# Reshaping a minibinder against an archaeal nucleotidyltransferase domain

The surface this binder covered was a helix and the strands beside it, on an archaeal polymerase beta nucleotidyltransferase domain-containing protein. Phenylalanines, leucines and an isoleucine gave it an oily middle, bordered by charged and polar side chains. A 79-residue minibinder lay across it with its first two helices.

Target sequence: MKKKVQNELNSFINRIKKTIEIKCVILFGSQARGDYTQVSNIDLIIIADFKEDFFNRILNLTRLNKSRYNFELFCYTETEFSKMFERGNALVLDSINEGIPLLGKSFFKMYEEKLTQLFQKGLKKSSCTWILV

Starting binder: QRVFNGEDAKEAFRLVLRFSVETLRIREERGKKISDDDIRRAVKNFLRLYLNYNDIASIENYEEFVDRAAKVVKLKLKQ

A model of the two together, with the target as the first chain:
């Protein structure tokens, strides 16, 4: 990831910290895989103590992005993230499987361990889908 | 993952429109020009967010949805 993207991302995260307590921030998608050719789209999961409706969280945090980069935000409470993980949500599973924790590494590691247990119980990724037996 | 239904389509269209317009207006307020590509990207992003949040795996008429939503967003940005 380019240095100026890292600087703007760090500034963005620091602004969020002033408004809400963050449990975890996960970089995923093309930036996490290193297959970016344009730095216009950055996919982030933000796990925090959100009080707003789902889309209003995204709008509110988008107002804190002062950079020229598009941060695509997936904003979940800890409870929502946990439920999505338990239900096998592909975005959440992919984020733990290939994502990079930018903040809250202990939280992230806990889910890595949970994912490993699911693999041991028969979870498989087939192409772009997850199958839990 | 769930199958997309008619009620989901109406709600998705309404929310995608609203939040695409609101997000793009933030960029306009900061002096950024909004291209047709920017509009389509915003629509696609919010549709993706909606589908993931509701555990909806796919929609059949994706390109039609995006085309229709982008047209309405463009008109609303001119208001």
């Amino acid at each position: 990831m380019k240095k100026k993207v890292q600087n703007e991302l760090n500034s963005f995260i620091n602004r969020i910290k002033k408004t809400i307590e963050i449990k975890c921030v996960i970089l995923f998608g093309s930036q996490a895989r290193g297959d970016y050719t344009q730095v216009s789209n950055i996919d982030l999961i933000i796990i925090a103590d959100f009080k707003e409706d789902f889309f209003n969280r995204i709008l509110n945090l988008t107002r804190l992005n002062k950079s020229r980069y598009n941060f695509e935000l997936f904003c979940y409470t800890e409870t929502e993230f946990s439920k999505m993980f338990e239900r096998g949500n592909a975005l959440v599973l992919d984020s733990i499987n290939e994502g990079i924790p930018l903040l809250g590494k202990s939280f992230f590691k806990m889910y890595e361990e949970k994912l490993t247990q699911l693999f041991q119980k028969g979870l498989k990724k087939s192409s772009c889908t997850w199958i839990l037996v | 993952q769930r199958v997309f239904n008619g009620e989901d389509a109406k709600e998705a269209f309404r929310l995608v429109l609203r939040f695409s317009v609101e997000t793009l207006r933030i960029r306009e307020e900061r002096g950024k020009k909004i291209s047709d590509d920017d509009i389509r990207r915003a629509v696609k992003n919010f549709l993706r967010l909606y589908l993931n949040y509701n555990d909806i795996a796919s929609i059949e008429n994706y390109e039609e949805f995006v085309d229709r939503a982008a047209k309405v967003v463009k008109l609303k940005l001119k208001q």

Every structure and outcome here was computed, and none came from an assay. Each mutant was built on the best design so far, the incumbent, and compared with it.

At the start, the binder's first helix followed the target from F55 past L59 to R63 and N65. Its second helix covered the target's F54, I58, E72, F74 and Y76.

## L49F

When L49F was introduced, the predicted complex was about as tight as before. The binder's L49, on the second helix, sat among the target's F54, F55, I58 and F74. Phenylalanine kept those neighbors and also reached Y76. The hydrophobic patch apparently had room for a ring but offered little reward for it, and the starting design remained the incumbent.

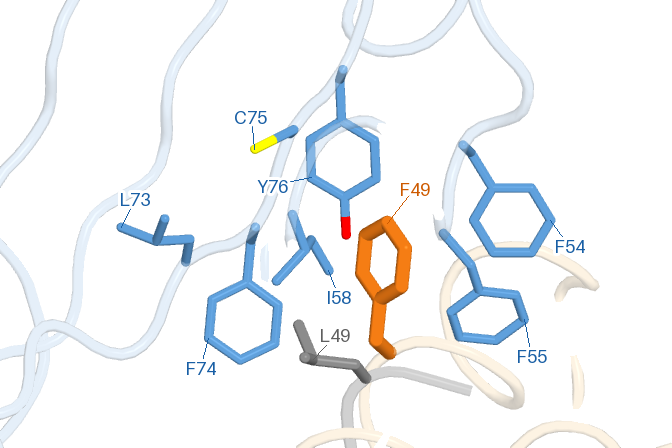
L49F beside the target's F54, F55, I58, F74 and Y76, with the old side chain gray, the new one orange and target residues blue. Only one of the repeated predictions is pictured each time, with dashes for its possible hydrogen bonds; a bond that most other predictions lack is treated as absent in the text.

## L15A

If tested, L15A would be expected to come out level with the incumbent. Leucine at this first-helix position rested against the target's F55, and alanine still touched that ring, although the binder's F19 lost contact with the target's N56. The leucine's extra carbons seemed to contribute little. The replacement was not kept.

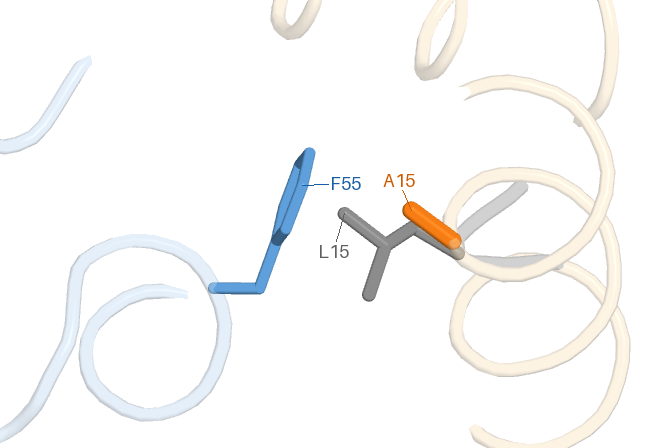
L15A next to the target's F55.

## L49I+D55Q

Against the target, L49I+D55Q was predicted to perform far worse than the incumbent. No reliable binding arrangement emerged, so there were no new contacts to read. Isoleucine branches close to the backbone and might have fitted poorly where L49 met the target's phenylalanines. But the binder's loop residue D55, which grazed the target's R87 and N89, also lost its charge, and either change could have been responsible.

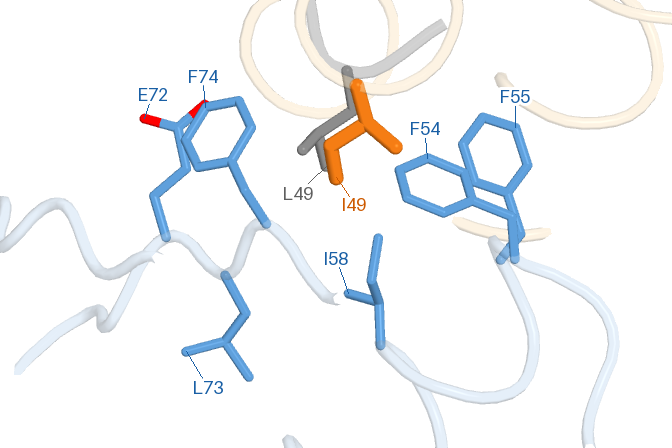
L49I overlaid on the earlier design's pose, near the target's F54, F55, I58 and F74.

## N45W

With N45W, the modelled complex became much tighter. On the second helix, the small, polar N45 had leaned only on the target's E72. Tryptophan spread across I58, E72, L73 and F74 and formed a hydrogen bond to the L73 backbone. The binder's R41 also gained a hydrogen bond to the backbone of the target's V39.

Tryptophan combines a broad nonpolar face with a ring NH, which probably suited a site where hydrophobic side chains adjoined an available strand backbone. This mutant became the incumbent.

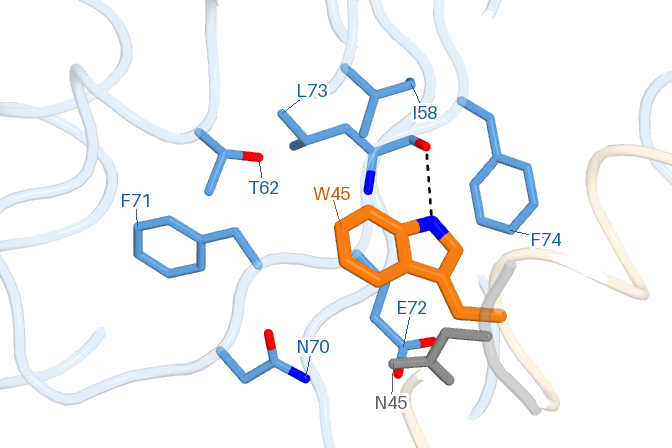
N45W against the target's I58, E72, L73 and F74.

## V3E+F46L

In an assay, V3E+F46L should come out ahead of the incumbent, according to the prediction. The binder's position 3, in a loop, had no lasting contact with the target as either residue. On the second helix, F46 had touched the target's F55 and I58, whereas leucine touched only F55. The binder's R41 also lost its hydrogen bond to the target's V39.

These contacts did not explain the gain, and neither replacement could be credited alone. Both were carried forward.

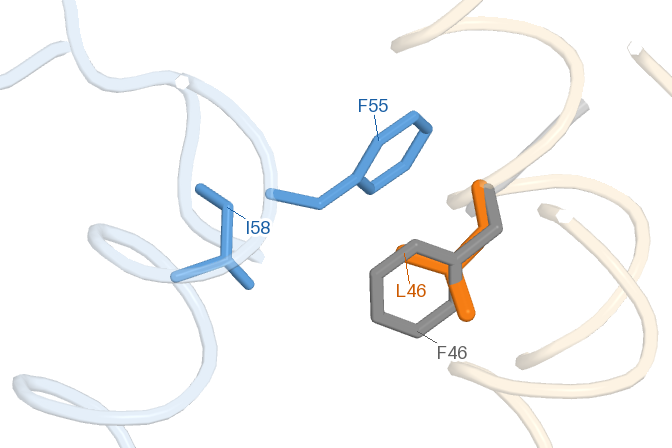
F46L beside the target's F55 and I58.

## Y53N+D55Q

The Y53N+D55Q mutant was computed to bind far worse than the incumbent, and it had no dependable pose. The binder's Y53 had laid its ring against the target's F54 and Y76 while hydrogen bonding to E80. Asparagine is probably too short and polar to do both jobs. However, D55Q had now appeared in both mutants that fell far behind, so the loss could not be pinned on the tyrosine.

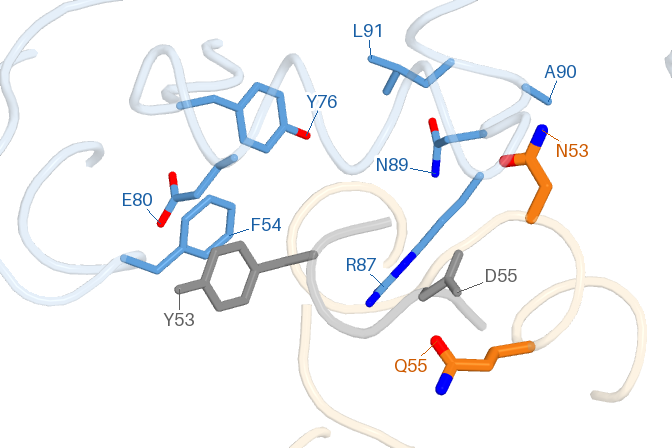
Y53N+D55Q overlaid on the earlier design's pose, near the target's F54, Y76, E80, R87 and N89.

## R30E

When R30E was introduced, predicted binding weakened sharply, and the binder could no longer be placed with confidence. R30, on the first helix, had donated a hydrogen bond to the backbone of the target's N65. Glutamate might seem a natural partner for the target's nearby K66, but it cannot donate that bond. Arginine's reach to the backbone apparently mattered more than matching the local charge.

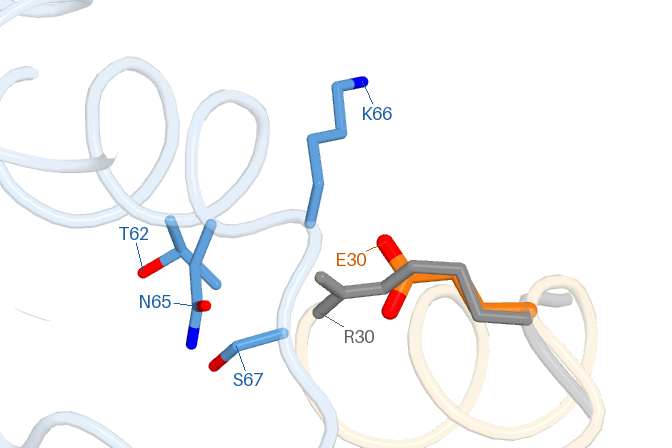
R30E overlaid on the earlier design's pose, near the target's N65 and K66.

## I26V+R30E

Put to the test, I26V+R30E would be expected to finish behind the incumbent. This time E30 did form a salt bridge with the target's K66, in place of the hydrogen bond to N65. A turn earlier on the helix, valine kept isoleucine's contacts with the target's T62 and R63 but lost L59. The binder's R27 also parted from the target's N70.

The salt bridge evidently did not make up for what was lost. Why this pair suffered less than R30E alone was unclear.

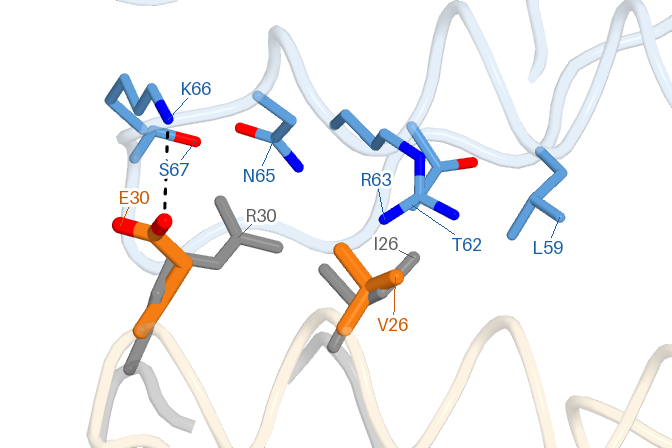
I26V+R30E with the target's L59, T62, R63, N65 and K66.

## L49A+V73A

Against the target, L49A+V73A performed better than the incumbent in the prediction. Alanine at 49 still touched the target's F54 and F74 but gave up F55 and I58, while the binder's L46 gained contact with I58. Position 73, on the binder's third helix, stayed out of regular contact with the target.

With the bulky W45 a turn away, a smaller residue at 49 may have let the helix settle more comfortably. An indirect effect of V73A was also possible. The pair was kept, giving a new incumbent.

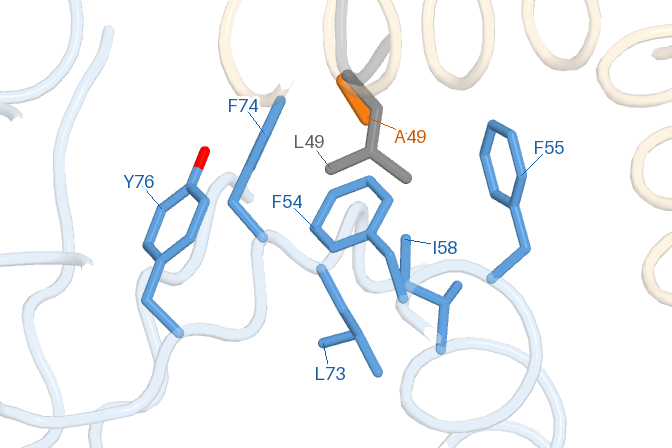
L49A among the target's F54, F55, I58 and F74.

## R30D+A49I

Introducing R30D+A49I made the modelled complex much weaker. The short aspartate only brushed the target's N65 and K66, losing arginine's hydrogen bonds to the backbone of R63 and N65. Isoleucine at 49 regained the target's F55 and I58, but the binder's T23, I26 and L46 lost contact with the target's T62, L59 and I58, respectively.

A new hydrogen bond from the binder's K32 to the target's S67 backbone, and a salt bridge from the binder's D55 to the target's R87, did not rescue it. Both replacements echoed earlier losing mutants, and their effects could not be separated.

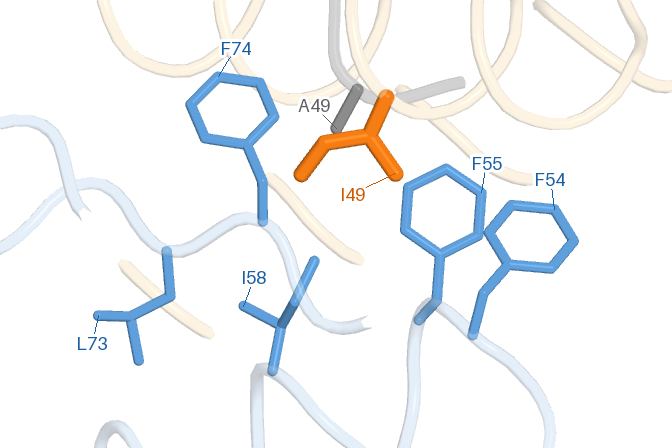
A49I among the target's F54, F55, I58 and F74.

## I26A

If I26A were tested, the prediction would put it level with the incumbent. Isoleucine had rested on the target's L59, T62 and R63, while alanine only skimmed the latter two. Meanwhile, the binder's T23 picked up the target's L59, and its K32 hydrogen bonded to the target's R68 backbone, perhaps compensating. The replacement was not adopted, but this tolerance suggested that R30E had been the costly half of I26V+R30E.

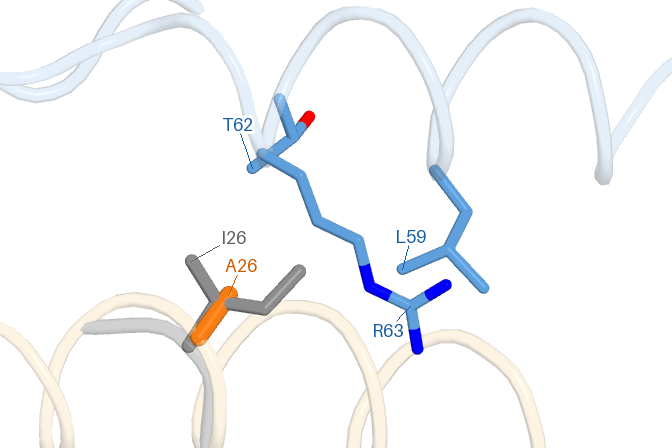
I26A facing the target's L59, T62 and R63.

## Y50W+N52A

The Y50W+N52A mutant was predicted to perform on par with the incumbent. Tryptophan at 50 met the target's F55 just as tyrosine had, so the larger ring found no new partner. Alanine at 52 stayed against the target's L91 and hydrogen bonded to N89 through backbone, which may have made the asparagine side chain dispensable. The binder's R48 also reached the target's L91. The incumbent stayed.

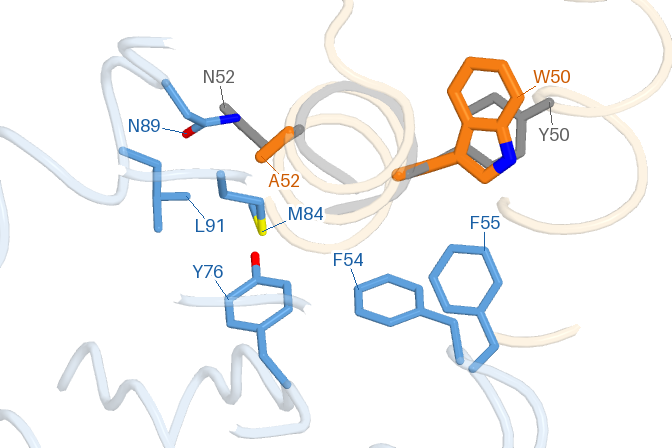
Y50W+N52A near the target's F55, N89 and L91.

## E22V+R41M

When E22V+R41M was introduced, computed binding was essentially unchanged. Valine on the first helix touched the target's L59 as glutamate had, although the binder's I26 lost that contact. On the second helix, R41 had only grazed the target's V39, N41 and E72, and methionine grazed the latter two. Swapping these peripheral charges for nonpolar groups apparently buried little useful surface, and neither was kept.

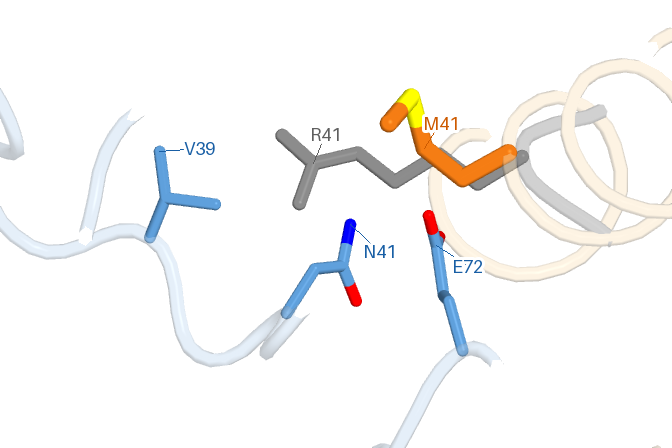
R41M near the target's V39, N41 and E72.

## L46M+N52Q

Tested side by side, L46M+N52Q and the incumbent would be expected to draw. Methionine kept leucine's contact with the target's F55 but lost I58. Glutamine kept asparagine's contacts with the target's N89 and L91 and added backbone-mediated hydrogen bonds with both. A gain and a loss may have cancelled, or both may have been minor. The incumbent held.

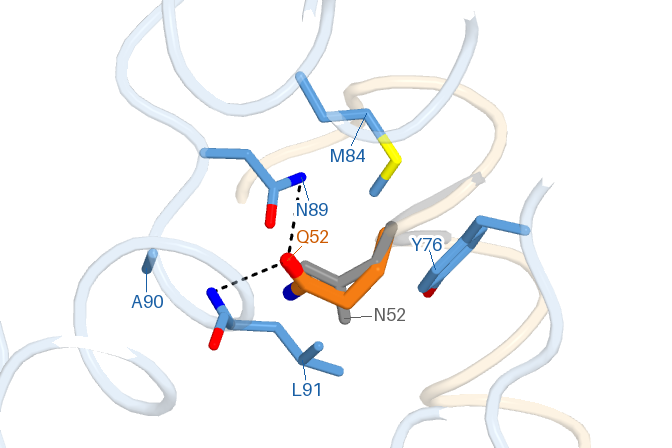
N52Q beside the target's N89 and L91.

## F19Y+N52Q

Against the target, F19Y+N52Q also matched the incumbent in predicted binding. Tyrosine preserved the first-helix ring's contacts with the target's F55, N56 and L59 and added a hydrogen bond to N56. Glutamine again made its extra bonds with the target's N89 and L91. Such bonds probably gained little because the same polar groups could otherwise bond to water. Neither replacement went forward.

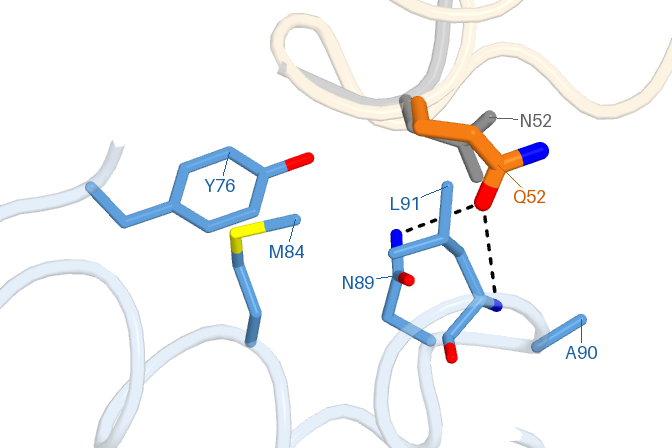
N52Q, from the F19Y+N52Q mutant, with the target's N89 and L91.

## R48K+N52A

Introducing R48K+N52A left the predicted complex about as tight as before. The binder's R48 had formed salt bridges with the target's D43 and E72 in the starting design, but in the incumbent it simply lay against F74. Lysine's long side chain did the same and also touched L91. Alanine at 52 again held the target's N89 through backbone and stayed against L91. The incumbent was unchanged.

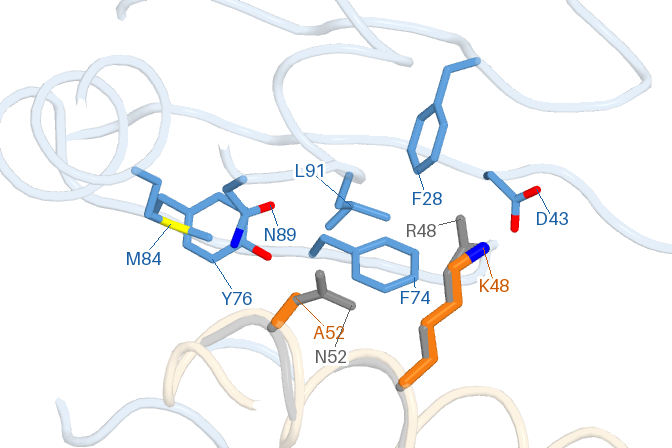
R48K+N52A near the target's F74, N89 and L91.

## The final design

The best design overall carried V3E+N45W+F46L+L49A+V73A. It was predicted to bind far better than the starting binder, with a confidently modelled interface.

Final binder: QREFNGEDAKEAFRLVLRFSVETLRIREERGKKISDDDIRRAVKWLLRAYLNYNDIASIENYEEFVDRAAKVAKLKLKQ

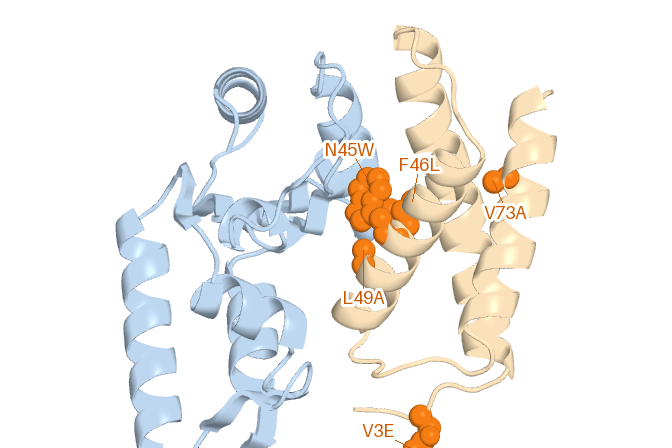
The final complex, with the target pale blue, the binder pale orange and side chains that differ from the start shown as orange spheres.

## What this target wants from a binder

The predictions most clearly favored tryptophan at binder position 45, covering the target's I58 and F74 and bonding to the L73 backbone. Beside it, they favored leucine at 46 and alanine at 49, though each arrived with a replacement away from the interface. Aromatic rings at binder positions 19 and 50 covered the target's F55, and Y53 bridged its F54, Y76 and E80.

At the rim, the predictions favored arginine at binder position 30, long enough to donate hydrogen bonds to the target's backbone at R63 and N65. Every mutant with an acid there lost ground, despite the target's neighboring K66. Isoleucine at 49, asparagine at 53 and glutamine at 55 also deserved caution, although each appeared only in losing pairs.

Binder positions 15, 22, 26, 41, 48 and 52 tolerated the range of side chains seen in the level mutants. Extra hydrogen bonds at 19 and 52 brought no clear predicted gain. What the predictions favored was a well-fitted hydrophobic center with hydrogen bonds to the target's backbone at positions 30 and 45 of the binder.